# Editing a minibinder against ubiquitin-conjugating enzyme E2 C

The target was ubiquitin-conjugating enzyme E2 C from Osteoglossocephalai, and the binder was a 71-residue minibinder with three helices.

Target sequence: MASQNMDPEAASSTAALKGNETGGSAAKGSVTKRLQQELMTLMMSGDKGISAFPESDNLFKWIGTIDGAQGTVYEGLRYKLSFEFPSGYPYKAPRVKFITHCFHPNVDDQGFICLDILKDKWSALYDVRSILLSIQSLLGEPNNESPLNTTAAGLWDNQEAFKAHLMSAYEN

Starting binder: MPFFDFDDDETMAELFRKLLELQRRFGNSEEFREILREVYDEVREEFDDDDEDAFFRAYLIKILRRFDERQ

The two are predicted to dock like this:
């Protein structure tokens, strides 16, 4: 099974050259069309453990939900996330953060997430579904080399201690 | 009485709120997702033009009406 790993910079450059618009309504219309397509697909697909939906009539702000994966300390827990889409979406990554407090090495106390696909590894081929799945995977496989939460990173090697702290923080 | 009481003057915010409630209550049902797919195909046939906003609005409204018919 082969995966497509498009170079985000090459994909972004190609799309940007086709766009050649700065803040115009045509650029907003293209983002709106993309987000409407993503919403319809998400509603019809029925992915278990993830979902996302606009918060209101503002299609550029969504609420996502992630269930912790089975086999991880997050199993049985549910997290809400906010998505804010820039006018350059999908060639610019959305701003994504946890609303539900998430005790995790790569999540800070404001809910911001250290994940490369949300930053310098973003590709226009990613979408809301890809982001939710990637964050769900991150919950069980943190990057402990450069943590945003050193307490969580320090506890990760002792999963029982980590889970005790996690459950206490989640319930409070 | 219909499960949802709405008219042509509904704002997109009101439509999204009603769809969010429907998704919250029935979103785990494969039967509900089948309704979403059926409505998509029907509205696509009815809107063979490039007005994406009208298509999307019609899709949302028809989902709500189809669910009311099934209730």
């Amino acid at each position: 099974m082969a995966s497509q790993n498009m170079d985000p910079e090459a994909a972004s450059s190609t799309a940007a050259l086709k766009g050649n618009e700065t803040g115009g309504s045509a650029a907003k219309g293209s983002v709106t069309k993309r987000l409407q397509q993503e919403l319809m697909t998400l509603m019809m697909s029925g992915d278990k453990g993830i979902s996302a939906f606009p918060e209101s009539d503002n299609l550029f702000k969504w609420i996502g939900t992630i269930d912790g994966a089975q086999g991880t300390v997050y199993e049985g827990l549910r997290y809400k996330l906010s998505f804010e889409f820039p006018s350059g979406y999908p060639y610019k990554a959305p701003r994504v953060k946890f609303i539900t407090h998430c005790f995790h090495p790569n999540v800070d106390d404001q809910g911001f997430i250290c994940l490369d696909i949300l930053k310098d590894k973003w590709s226009a081929l990613y979408d809301v579904r890809s982001i939710l799945l990637s964050i769900q995977s991150l919950l069980g496989e943190p990057n402990n080399e450069s943590p945003l939460n050193t307490t969580a990173a320090g506890l990760w090697d002792n999963q029982e201690a980590f889970k005790a702290h996690l459950m206490s923080a989640y319930e409070n | 009485m219909p499960f949802f009481d709405f008219d042509d003057d509904e704002t997109m915010a009101e439509l999204f709120r009603k769809l969010l409630e429907l998704q919250r209550r029935f979103g785990n049902s494969e039967e509900f997702r089948e309704i979403l797919r059926e409505v998509y195909d029907e509205v696509r046939e009815e809107f063979d033009d490039d007005d994406e906003d009208a298509f999307f609005r019609a899709y949302l409204i028809k989902i709500l009406r189809r669910f009311d018919e099934r209730q």

The site had two parts. A helical stretch of the target presented Leu39, Met40, Met43 and Met44, with the polar Lys33 and Gln36 at one end. Nearby, Phe53 and Pro54 sat on a strand that led into a loop carrying Glu55, Ser56 and Asp57. The binder's first helix lay against the strand and loop, while its second and third covered the helical stretch.

All structures and binding changes here were computed by a structure prediction model, and none was measured. Each variant was built on and compared with the baseline, meaning the best design up to that point.

## A13I + I63L

Predicted affinity for the A13I + I63L variant fell sharply. In the baseline, the binder's Ala13 on helix 1 rested against the target's Asp57, and Ile63 on helix 3 only grazed the target's Met43. The variant could not be placed reliably on the target, so there were no new contacts to inspect. A branched isoleucine may have been awkward beside the charged loop, or leucine may have disturbed the packing of helix 3, but the two effects could not be separated.

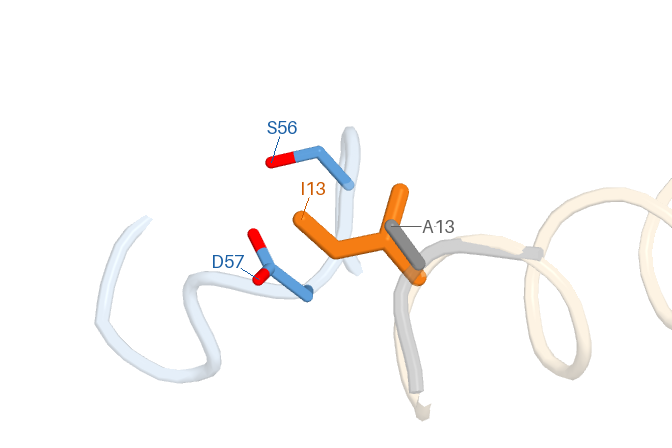
A13I near the target's Ser56 and Asp57, with the variant laid onto the earlier pose; in the close-ups, old side chains are gray, new ones orange and target residues blue. Here and below, any dashes link polar atoms that lie close in one sampled model; the description keeps to bonds found in a majority of the models.

## Y59F

Applied to the baseline, Y59F was about neutral for predicted binding. The binder's Tyr59, on helix 3, lay against the target's Met40, and phenylalanine did the same. This edit removes only a hydroxyl, which suggests that the hydroxyl added little. The starting design remained the baseline.

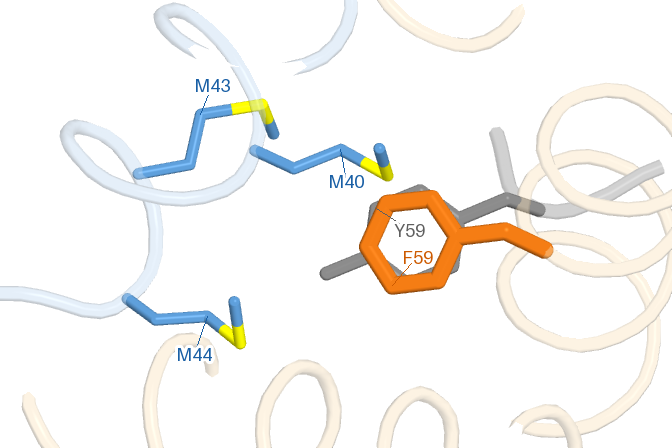
Y59F with the target's Met40, Met43 and Met44.

## F56Y

The computed change in binding for F56Y was a large decrease. The binder's Phe56, also on helix 3, had nestled among the target's Gln36, Leu39 and Met40. With tyrosine there, the model found no convincing arrangement of the complex. The likely explanation is a snug, largely nonpolar spot, where an added hydroxyl needs extra room and gives up water without finding a good partner.

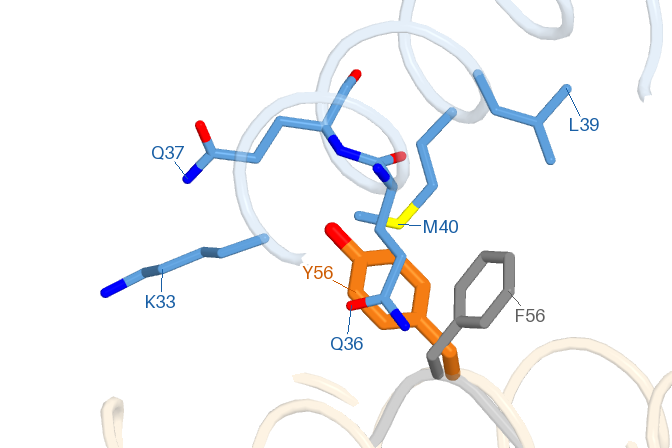
F56Y laid onto the earlier pose, with the target's Lys33, Gln36, Gln37, Leu39 and Met40.

## E52L + D53H

In the E52L + D53H variant, the modelled interaction was greatly weakened. Near the start of helix 3, the binder's Glu52 had touched the target's Lys33, while Asp53 brushed the target's Thr32 and Gln36. The variant's placement was too uncertain to read contacts from. Removing two acids near a lysine could have cost electrostatic attraction, though the shape of either new side chain might equally have been responsible.

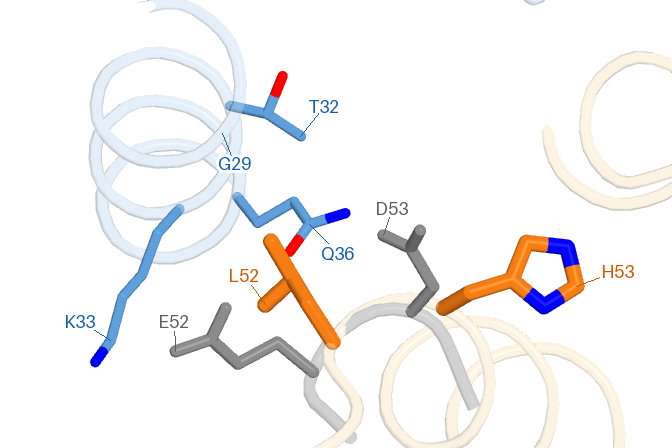
E52L + D53H laid onto the earlier pose, with the target's Gly29, Thr32, Lys33 and Gln36.

## R37T + I63T

R37T + I63T was predicted to be a far poorer binder than the baseline. Arg37, on the binder's helix 2, had leaned on the target's Met44 and hydrogen-bonded to its backbone, whereas Ile63 was marginal to the interface. No dependable complex emerged. Threonine is probably too short to replace arginine's bond, and two threonines could also have destabilized their helices.

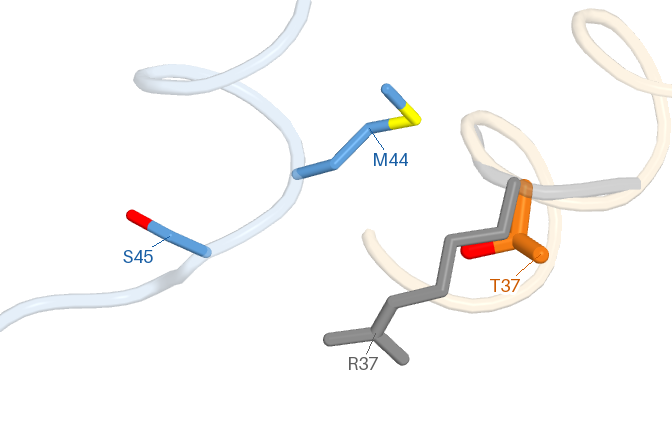
R37T laid onto the earlier pose, with the target's Met44 and Ser45.

## R33H + R37M

Predicted affinity dropped steeply for R33H + R37M. The binder's Arg33, one turn from Arg37, had reached the target's Met44 and Gly46. Again the model could not settle on a binding position. Methionine keeps much of arginine's length but cannot donate a side-chain hydrogen bond. Both variants lacking Arg37 had now fared badly, consistent with a role for its bond to the target's backbone, although each carried a second edit.

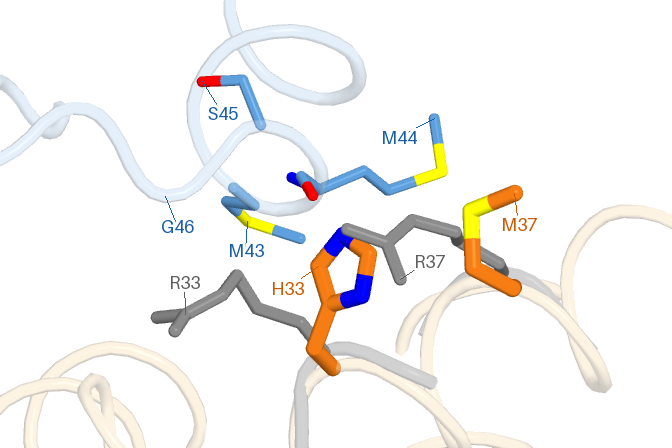
R33H + R37M laid onto the earlier pose, with the target's Met43, Met44, Ser45 and Gly46.

## E52M

E52M favored binding in the prediction and became the new baseline. Where the binder's glutamate had touched only the target's Lys33, methionine also reached Gln36 and Met40. A flexible, nonpolar side chain can lie along the carbon portions of lysine and glutamine, which plausibly extended the hydrophobic contact area.

The acid at binder position 52 was therefore dispensable. The earlier E52L + D53H loss more likely came from leucine's branching, from the edit to Asp53, or from the combination.

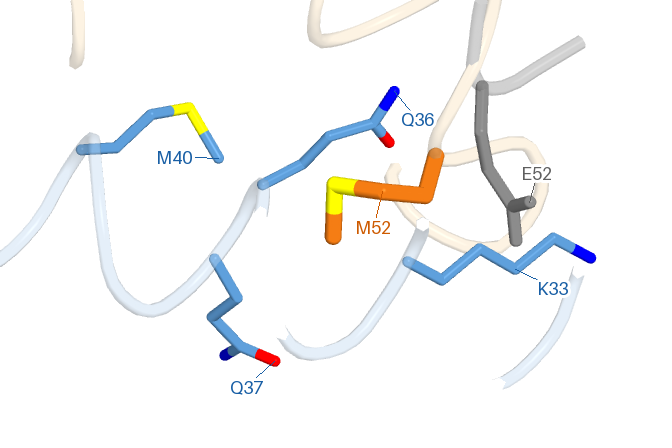
E52M with the target's Lys33, Gln36, Gln37 and Met40.

## F4I + L20R

The computed change for F4I + L20R was an increase in binding, and both edits were carried forward. Binder position 4, in a loop, had no consistent contact with the target before or after. On helix 1, Leu20 had touched the target's Phe53 and Ser56. Arginine kept the Phe53 contact and added hydrogen bonds to the backbone of the target's Pro54 and Glu55.

Arginine seems suited to this spot because its stem can rest on a ring while its tip reaches backbone carbonyls. Nearby, the binder's Phe16 traded the target's Leu39 for Phe53, and the binder's Gln23 lost touch with that ring. This variant alone could not divide the credit between its edits.

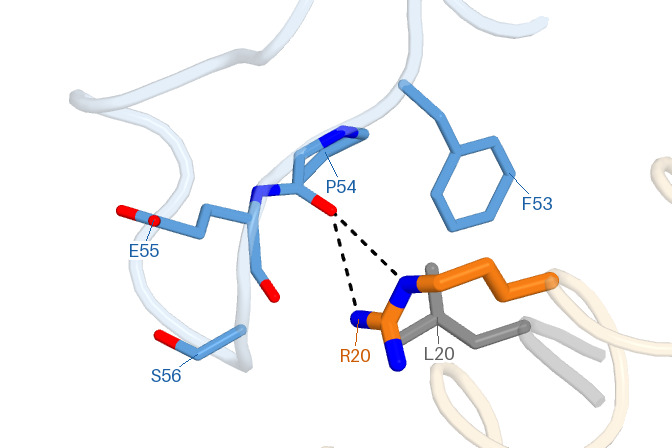
L20R with the target's Phe53, Pro54, Glu55 and Ser56.

## F56E

In the F56E variant, the predicted interaction was severely weakened. Glutamate replaced the binder ring that had sat among the target's Gln36, Leu39 and Met40, and no trustworthy complex resulted. It offers less nonpolar surface and would put a charge against leucine and methionine. As with tyrosine, the result suggested that this spot tolerates polar groups poorly.

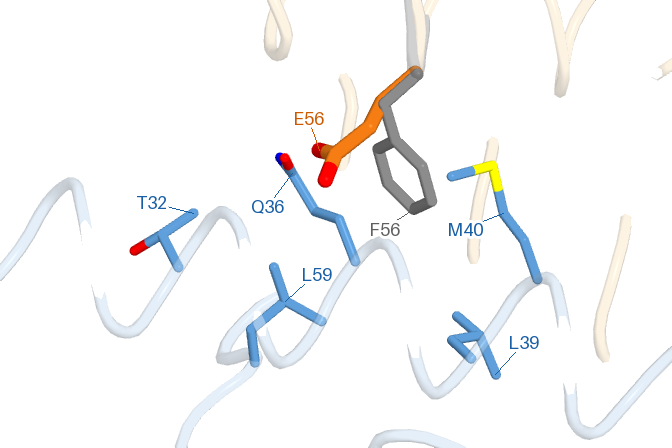
F56E laid onto the earlier pose, with the target's Thr32, Gln36, Leu39, Met40 and Leu59.

## F56Y + Y59E

F56Y + Y59E was expected to bind much less well than the baseline. Both binder rings had touched the target's Met40, with Phe56 also reaching Gln36 and Leu39, and the variant had no well-defined position on the target. F56Y had already been highly damaging alone, so this said little about Y59E, even though a charge beside Met40 looks chemically unfavorable.

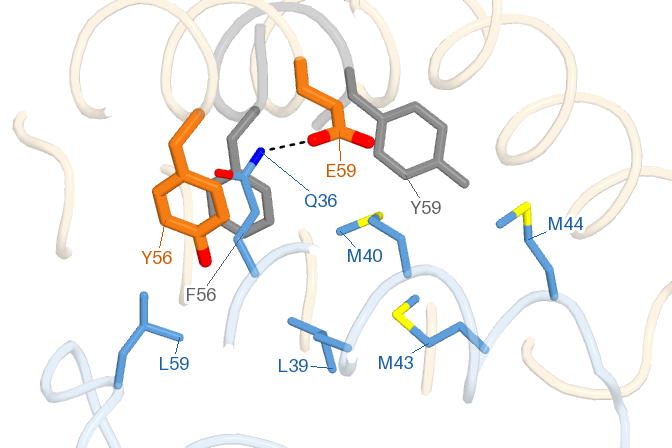
F56Y + Y59E with the target's Gln36, Leu39, Met40, Met43, Met44 and Leu59.

## R20L

Predicted affinity for R20L went down, so arginine stayed. Leucine still touched the target's Phe53 but could not make the backbone hydrogen bonds to Pro54 and Glu55. The binder's Phe16 also lost contact with the target's Phe53 and Leu59.

Because this reversal left Ile4 in place, it isolated binder position 20. Arginine itself helped, probably through its hydrogen bonds and perhaps through the seating of helix 1.

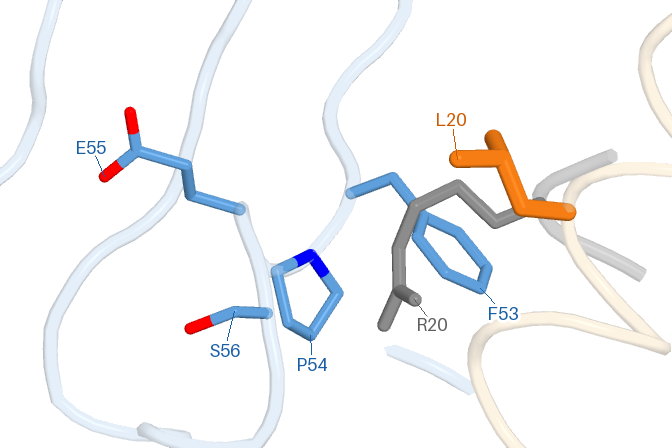
R20L with the target's Phe53, Pro54, Glu55 and Ser56.

## Q23H + F56W

Applied to the baseline, Q23H + F56W strongly disfavored modelled binding. On the binder's helix 1, Gln23 had only skimmed the target's Met43, while histidine touched both Met43 and Phe53. Tryptophan kept Phe56's partners on the target: Gln36, Leu39 and Met40.

Changes also appeared elsewhere. The binder's Phe16 gained the target's Leu39, and Arg20 came against the target's Ser56 but lost its bond to Pro54. A hydrogen bond from the binder's Asp53 to the target's Gln36 also disappeared. The bulkier tryptophan may have nudged the binder out of register, though histidine could have contributed.

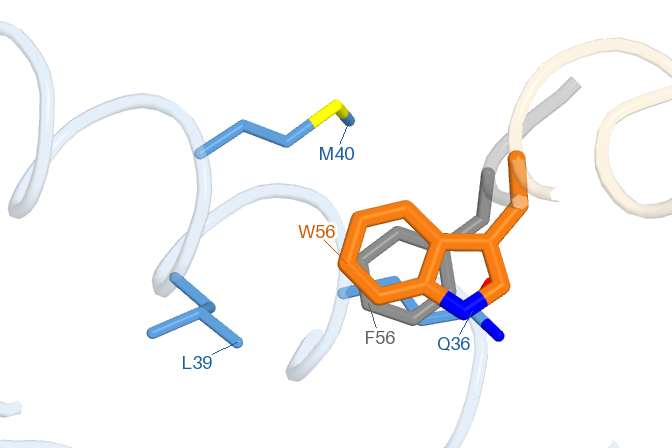
F56W with the target's Gln36, Leu39 and Met40.

## Y40T + D50L

For Y40T + D50L, computed binding decreased greatly. Tyr40 on the binder's helix 2 had spanned the target's Met40 and Met44, but threonine reached only Met44. Binder position 50, in a loop, had no lasting target contact with either side chain.

The binder also shifted on the target. Its Phe16 left Phe53 and Asp57 for Leu39, its Leu19 lost Met43, and its Gln23 met Phe53. Losing a broad ring over two methionines is a plausible cause, but D50L might also have altered the loop leading into helix 3.

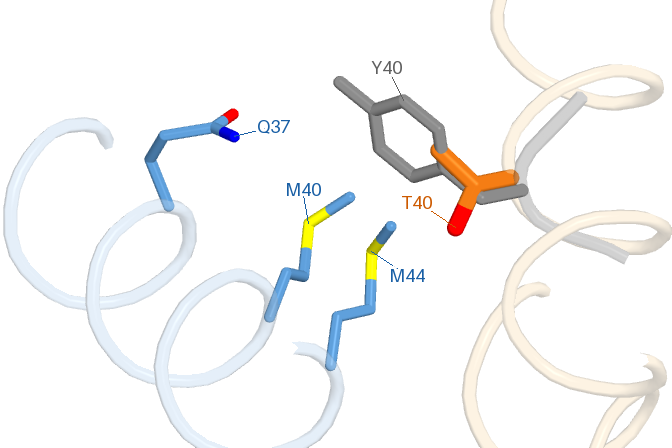
Y40T with the target's Gln37, Met40 and Met44.

## L19M + Q23L

In the L19M + Q23L variant, the predicted interaction was strengthened, and it became the baseline. On the binder's helix 1, Met19 kept leucine's contacts with the target's Met43 and Phe53. Leu23 settled against the same pair, where glutamine had hardly reached Met43. Two nonpolar side chains a turn apart appear to suit this greasy patch, although neither edit was tested alone.

The binder's Arg20 switched one backbone bond from the target's Glu55 to Ser56. The binder's Tyr59 gained the target's Met43, while Phe16 lost the target's Leu59.

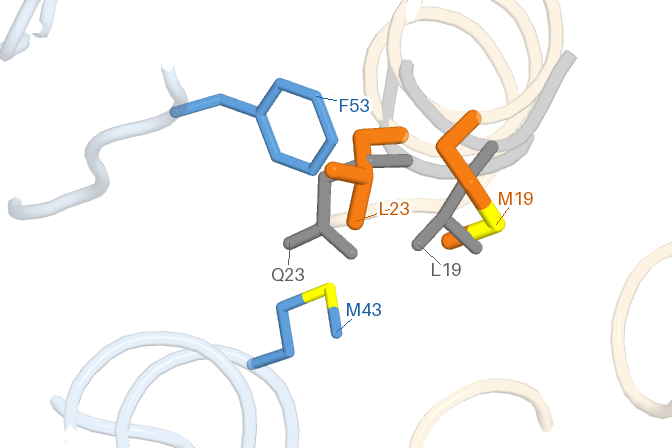
L19M + Q23L with the target's Met43 and Phe53.

## A13P + Y59F

A13P + Y59F was predicted to be roughly on par with the baseline and was not kept. The binder's Pro13 touched the target's Asp57 as alanine had, and Phe59 retained the target's Met40 and Met43. Proline often disrupts helices, but it may have been tolerated because it is compact and sat early in helix 1. The tyrosine hydroxyl again seemed unnecessary.

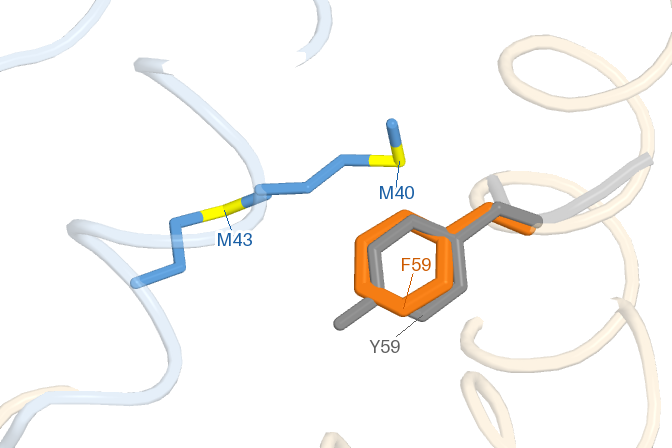
Y59F with the target's Met40 and Met43, with the old binder laid onto the new pose.

## The final design

The best design overall carried F4I + L19M + L20R + Q23L + E52M. It had a confidently modelled interface and was predicted to bind far better than the starting design.

Final binder: MPFIDFDDDETMAELFRKMRELLRRFGNSEEFREILREVYDEVREEFDDDDMDAFFRAYLIKILRRFDERQ

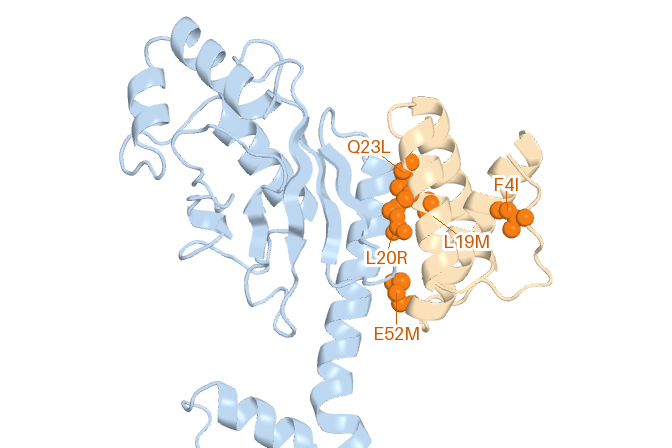
The whole final complex, with the target in pale blue, the binder in pale orange and side chains that differ from the start as orange spheres.

## What this target wants

The predictions favor nonpolar cover over the target's Leu39, Met40, Met43, Met44 and Phe53. On the binder, that meant phenylalanine at 56, tyrosine or phenylalanine at 59, and a flexible methionine at 52. Met19 and Leu23 did well together over the target's Met43 and Phe53, and Tyr40 looked worth keeping. The binder's Phe16, Leu36 and Phe55 also lined the interface but were never edited.

At the edges, the predictions favor long hydrogen-bond donors that reach the target's backbone. The clearest case was the binder's Arg20, bonded to Pro54 and Ser56. Evidence for the binder's Arg37 at Met44, and for its Asp53 at the Gln36 side chain, was less direct.

Above all, the predictions argue against a hydroxyl or an acid at binder position 56, and against returning to leucine at 20. Paired edits also counsel caution about tryptophan at 56, a small residue at 40, replacing the arginines at 33 and 37, and isoleucine at 13 or changes to Ile63.